Side-chain changes in a minibinder against an Inhella RelE/ParE toxin

The target is a type II toxin-antitoxin system RelE/ParE family toxin from Inhella sp.

Target sequence: MSSAQGGFQVSYTRQAQDDLLRLYDFLLARARHSEDLARAQEVIDQLREHVERRLSQTPHLYRHPLGNPHLRELVVAAPGAGYVALYDITDSRKVTVIAVRHQLEDDYL

Starting binder sequence: QKLKFDFTEEEVIKAIAGDDDDDVEEVVIKYFREALRQGNEEGAEALIKIAGKSPRVSSLVASIKKVYRFYLKFRN

Predicted starting complex, target first:
């Protein structure tokens, strides 16, 4: 349970959850050995942990996408790849992750 | 060509026991991935049980269980 002291509560929209499953499936599609499955799980676990930690602490720190003053992006480095989480600061204590993509996907999924 | 999700214990054991060692994990992963894609929890669990009986793929089964747990968390 996250601390309420100074932190934001981070939640995911259904679309963001589906994005995580899609990214997971992409990693699994390339897997040939047990090490690849372990790496896929590690990538997803670290992505979620990084997003949740950063957005619970400093959600105002990260930039808006070009042309959208209400949404923000967090770039996450994970083993072997970069990812981007699109989010909104919903109110003074809540952050909602709206979408997640691979850095190379160029945002149109 | 679509993979059938209905497979017998014998078919999975044969795939795991195949003569080509460098293909065994890849074959099991393909079956597992197809089970997940189709939402066939019974097939995925059967695969885990059958593969868990083979020491050849013990590390793979451990990884598959973690993947399956994550998948169940987000499918529900």
């Amino acid at each position: 349970m996250s601390s309420a002291q100074g932190g934001f509560q981070v939640s995911y929209t259904r679309q963001a959850q589906d994005d995580l499953l899609r990214l997971y499936d992409f990693l699994l599609a390339r897997a040939r050995h047990s090490e690849d499955l372990a790496r896929a799980q590690e990538v997803i676990d670290q992505l979620r942990e990084h997003v949740e930690r950063r957005l619970s602490q400093t959600p105002h720190l990260y930039r808006h996408p070009l042309g959208n003053p209400h949404l923000r992006e967090l770039v996450v480095a994970a083993p072997g790849a970069g990812y981007v989480a699109l989010y909104d600061i919903t109110d003074s204590r809540k952050v909602t992750v709206i979408a997640v993509r691979h850095q190379l996907e160029d945002d149109y999924l | 060509q679509k993979l059938k999700f209905d497979f017998t214990e014998e078919e999975v054991i044969k795939a795991i026991a195949g003569d080509d060692d460098d293909d065994v994990e890849e074959v099991v992963i393909k079956y597992f991935r197809e089970a997940l894609r189709q939402g066939n929890e019974e097939g995925a669990e059967a695969l885990i049980k059958i593969a868990g009986k083979s020491p050849r793929v013990s590390s793979l089964v451990a990884s598959i269980k973690k993947v399956y747990r994550f998948y169940l968390k987000f499918r529900n």

All structures and outcomes here come from structure prediction and have not been tested experimentally.

The first design substitutes R33A and K73H in the binder, and predicted affinity is essentially unchanged. Alanine keeps the contact with target L28 but loses target A29, while histidine removes a positive charge beside target R48 and hardly reaches that residue. Neither original side chain appears essential. The starting sequence remains the reference, the best design so far.

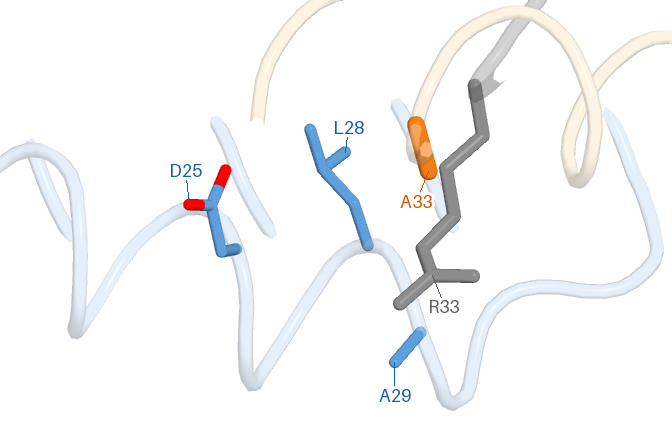
R33A near target D25, L28 and A29, with the old side chain in gray, the new one in orange and target residues in blue. These views use one predicted model apiece and draw its polar contacts as dashes; only those that persist from model to model count as bonds in the text.

Combining E25D, E26N and R33D is expected to reduce affinity sharply. In the reference, binder E25 hydrogen-bonds to target H33 and the backbone of S34, and binder E26 lies against target R32, their backbones hydrogen-bonded. Shorter side chains may fail to hold this target loop, but the variant has no reliable placement to inspect.

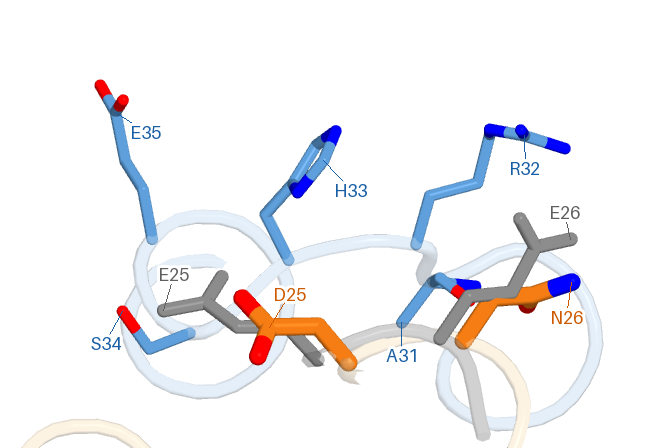
E25D and E26N with target A31, R32, H33, S34 and E35.

With D20P, I29V and F74M, predicted affinity is higher. Binder M74 retains the phenylalanine's contacts with target Q17, L20 and L21, gives up R48 and gains a backbone hydrogen bond to target R14. A flexible methionine may settle more easily against this helix than a rigid ring. Binder V29 meets the same target residues as isoleucine did, and the loop proline makes no lasting contact. The credit cannot be divided, and all three enter the new reference.

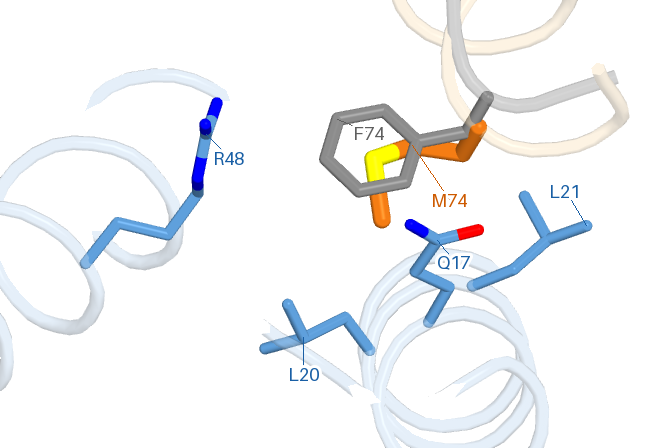
F74M with target Q17, L20, L21 and R48.

S63E with R75N performs on a par with the reference in silico. Glutamate trades the serine's hydrogen bond to target S34 for broader contact along S34, L37 and A38, while asparagine mostly withdraws from target L21. These changes may offset each other or simply matter little, and neither is kept.

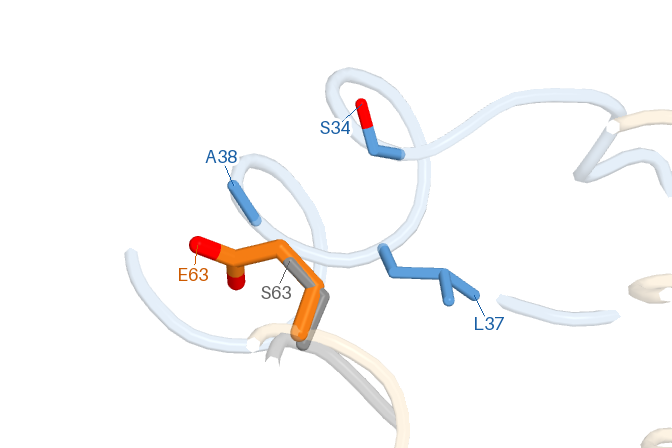
S63E with target S34, L37 and A38.

Predicted affinity is far lower for V29A, I64M and V67A, and the model cannot place the binder with confidence. Binder V29 had rested against the target's A31 to H33 loop and L37, binder V67 against target Y24, L28 and L37, and binder I64 only grazed L37. Trimming both valines plausibly strips nonpolar cover from that leucine, though the methionine may also contribute.

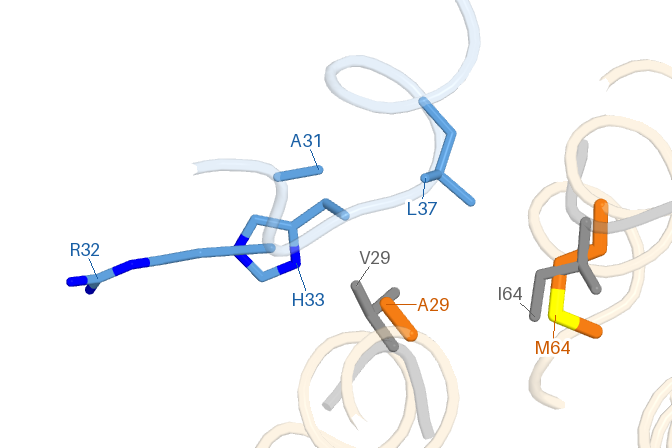
V29A and I64M with target A31, R32, H33 and L37.

The design carrying F70L, M74T and N76W underperforms badly in silico, with no dependable binding mode. In the reference, binder F70 covers target Y24, Q41 and I44, and binder M74 reaches Q17, L20 and L21. Leucine and threonine would probably leave this largely hydrophobic surface underfilled. The terminal tryptophan also adds bulk where asparagine merely brushed target R14.

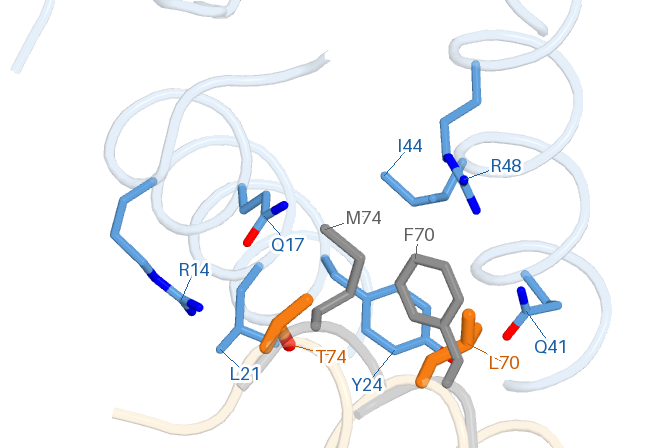
F70L and M74T, overlaid on the earlier design's pose, with target R14, Q17, L21, Y24, Q41, I44 and R48.

Together, K14R, S54A, K73E and R75N are expected to enhance affinity. Binder position 73 goes from a like charge beside target R48 to a salt bridge with it. That is the likeliest source of the gain, and it fits the earlier histidine design, which removed the repulsion without supplying an attraction. Binder positions 14 and 54 make no stable target contact, and N75 only skims the surface. All four are carried into the reference.

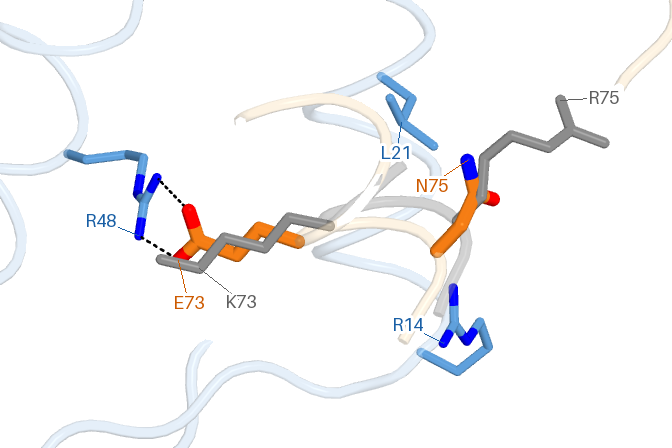
R75N and K73E with target R14, L21 and R48.

D23E and V29I leave predicted affinity about where it was. Binder position 23 loses its hydrogen bond to target H33, while binder E25 gains one and the isoleucine adds contact with the same histidine. Either branched side chain seems acceptable at position 29, and the reference stands.

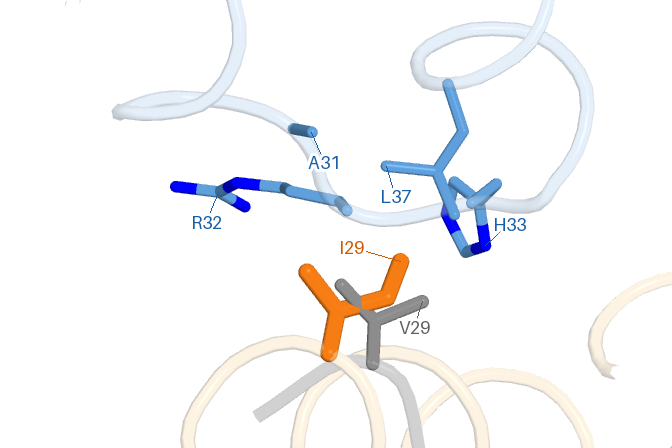
V29I with target A31, R32, H33 and L37.

For D23E, E26A, V29A and S63E, predicted affinity is lower. Binder A26 keeps the backbone hydrogen bond to target R32 but loses the glutamate's salt bridge, which binder E23 now supplies. Binder E63 again spreads along target S34, L37 and A38. Alanine at binder position 29, however, loses target A31 and L37 and retains only R32. That thinner packing is a reasonable suspect, since the earlier design with V29A also suffered.

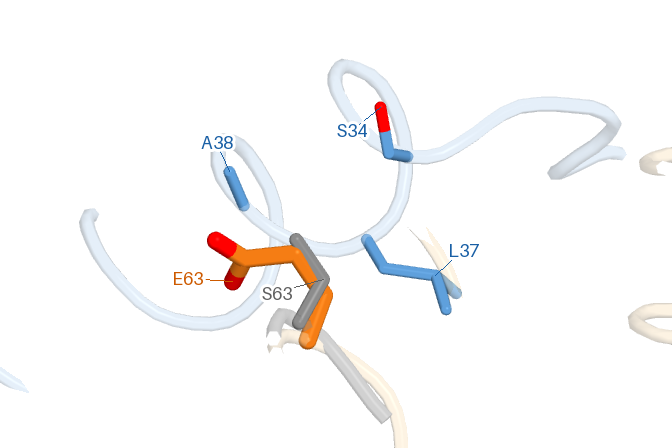
S63E with target S34, L37 and A38.

E25R, V29L and M74F are expected to weaken binding severely, and no convincing complex emerges. Arginine replaces a binder glutamate that lay against target H33 and hydrogen-bonded to the S34 backbone, putting positive charge near a loop that already carries R32. Leucine changes the shape presented to that loop. Phenylalanine at binder position 74 was accommodated in the starting design, so it seems unlikely to explain the collapse alone.

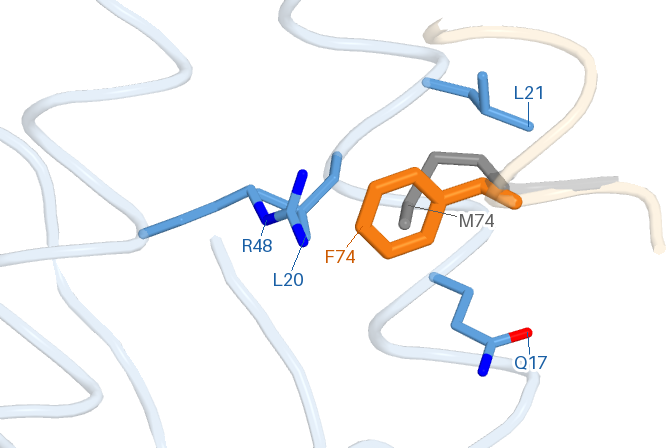
M74F with target Q17, L20, L21 and R48.

Next come E25L, L60F and F70V, which fall far short of the reference in silico. Leucine cannot make the glutamate's hydrogen bond, phenylalanine may crowd target S34, and valine is probably too small to span target Y24, I44 and R48 as binder F70 does. The binder's position is too uncertain to tell these explanations apart.

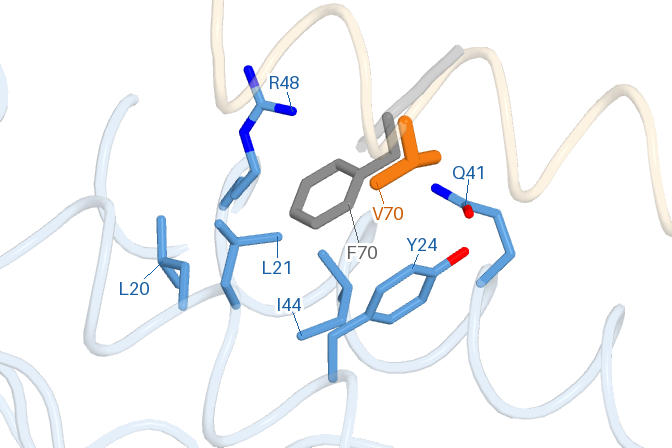
F70V, overlaid on the earlier design's pose, with target L20, L21, Y24, Q41, I44 and R48.

The pair R33L and S63E outperforms the reference in silico. Binder R33 had hydrogen-bonded to the backbone of target L28 and A29, whereas leucine makes a nonpolar contact with L28. Binder E63 once more exchanges a hydrogen bond for contact with target S34, L37 and A38. Because S63E brought no net gain in its earlier combinations, the leucine is the more likely contributor, though they may act together. This becomes the reference.

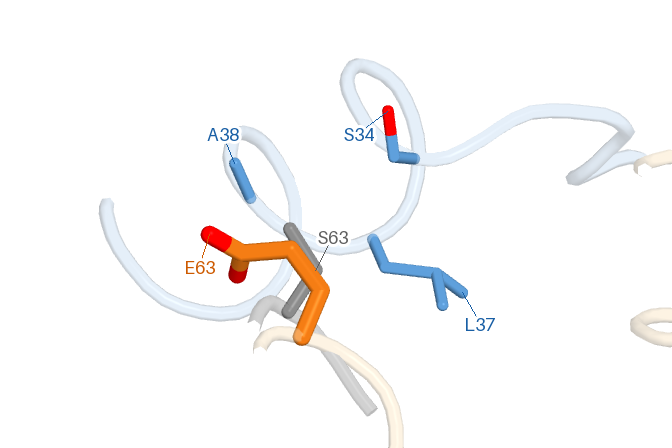
S63E with target S34, L37 and A38.

D23L with L33M makes no appreciable difference to predicted affinity. Methionine preserves the contact with target L28, as expected of another sizeable nonpolar side chain. Binder position 23 lets go of target H33, but binder E26 picks up a hydrogen bond to it, suggesting that nearby acids can share this role. Neither substitution is retained.

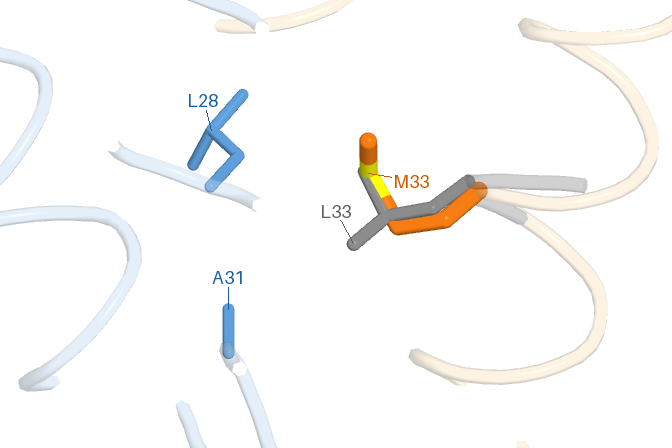
L33M with target L28 and A31.

Introducing L33R and Q38A lowers predicted affinity. The restored arginine hydrogen-bonds to the backbone of target A29 but loses the contact with L28. Binder position 38 has no persistent target contact in either form, so although an indirect effect is possible, the result supports a preference for nonpolar packing at binder position 33. The leucine stays.

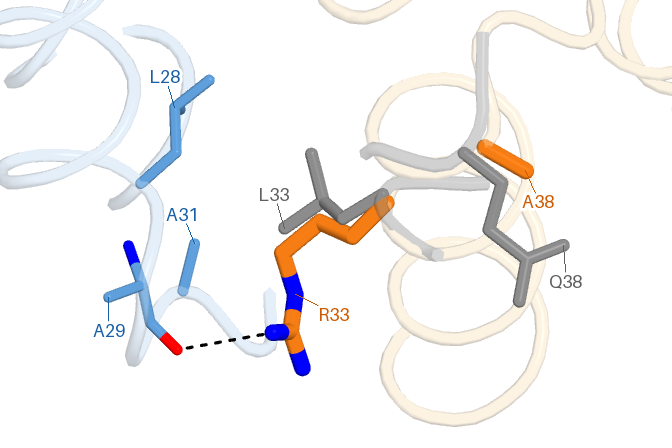
Binder L33R and Q38A with target L28, A29 and A31.

A design with E26S, E63A, V67L and Y71F shows a large drop in predicted affinity, and its docking is unresolved. Serine cannot keep the salt bridge to target R32, and alanine offers less surface to target S34, L37 and A38. Leucine may fit poorly where binder V67 meets target Y24 and L37, and the ring beside target L21 loses its hydroxyl. No single cause can be assigned.

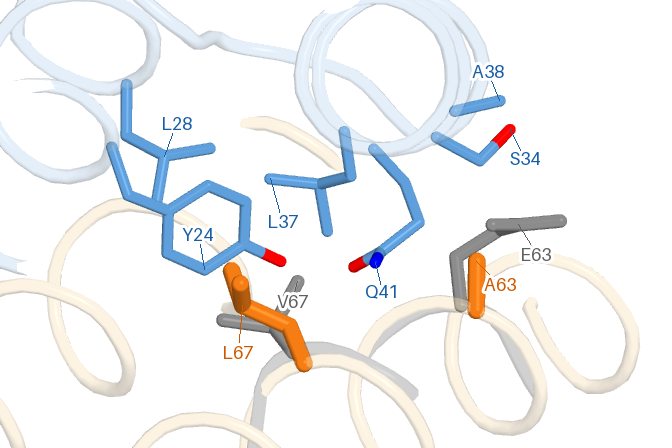
V67L and E63A, overlaid on the earlier design's pose, with target Y24, L28, S34, L37, A38 and Q41.

L33F, V67R and M74F likewise underperform by a wide margin in silico, leaving no trustworthy pose. Arginine would force a long, charged side chain into the valine's nonpolar site against target Y24 and L37, which seems the most damaging change. The rings replacing binder L33 and M74 may add to the difficulty at target L28 and along Q17, L20 and L21.

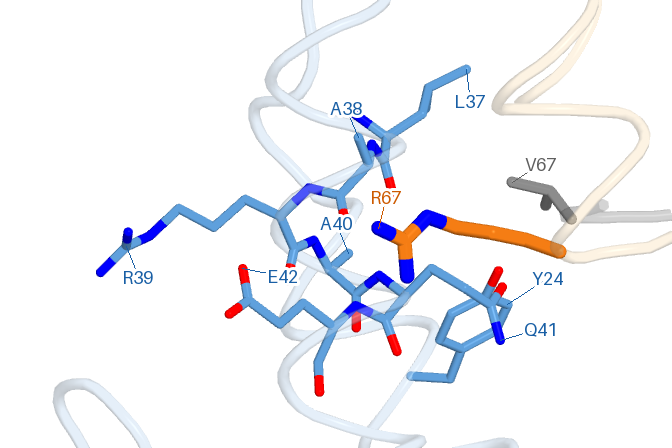
V67R, overlaid on the earlier design's pose, with target Y24, L37, A38, R39, A40, Q41 and E42.

The best design overall is the reference established by R33L and S63E, which also carries K14R, D20P, I29V, S54A, K73E, F74M and R75N. Its interface is confidently modelled, and its predicted affinity is far higher than that of the starting binder.

Final binder sequence: QKLKFDFTEEEVIRAIAGDPDDDVEEVVVKYFLEALRQGNEEGAEALIKIAGKAPRVSSLVAEIKKVYRFYLEMNN

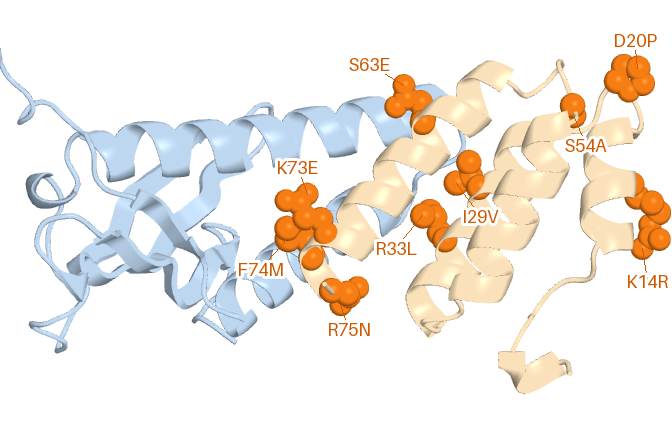
The final complex, with the target in pale blue, the binder in pale orange and side chains that differ from the start as orange spheres.

The predictions favor a nonpolar strip along the binder's fourth helix: a compact valine at 67 against target Y24 and L37, phenylalanine at 70 across L21, Y24 and I44, and methionine at 74 against Q17, L20 and L21. On the second helix they favor valine or isoleucine at 29, against the target's A31 to H33 loop and L37, and leucine or methionine at 33, against target L28.

Around this core they favor acidic binder residues: E73 paired with target R48, E26 with target R32, and E25 beside target H33 and S34. Binder position 63 accepts serine or glutamate, and 23 is fairly tolerant. The changes to avoid are shrinking 29, 67 or 70, adding bulk or charge at 67, replacing E25, and putting positive charge at 33 or 73. Since these were all tried in combination with other substitutions, each preference remains an inference from the predictions.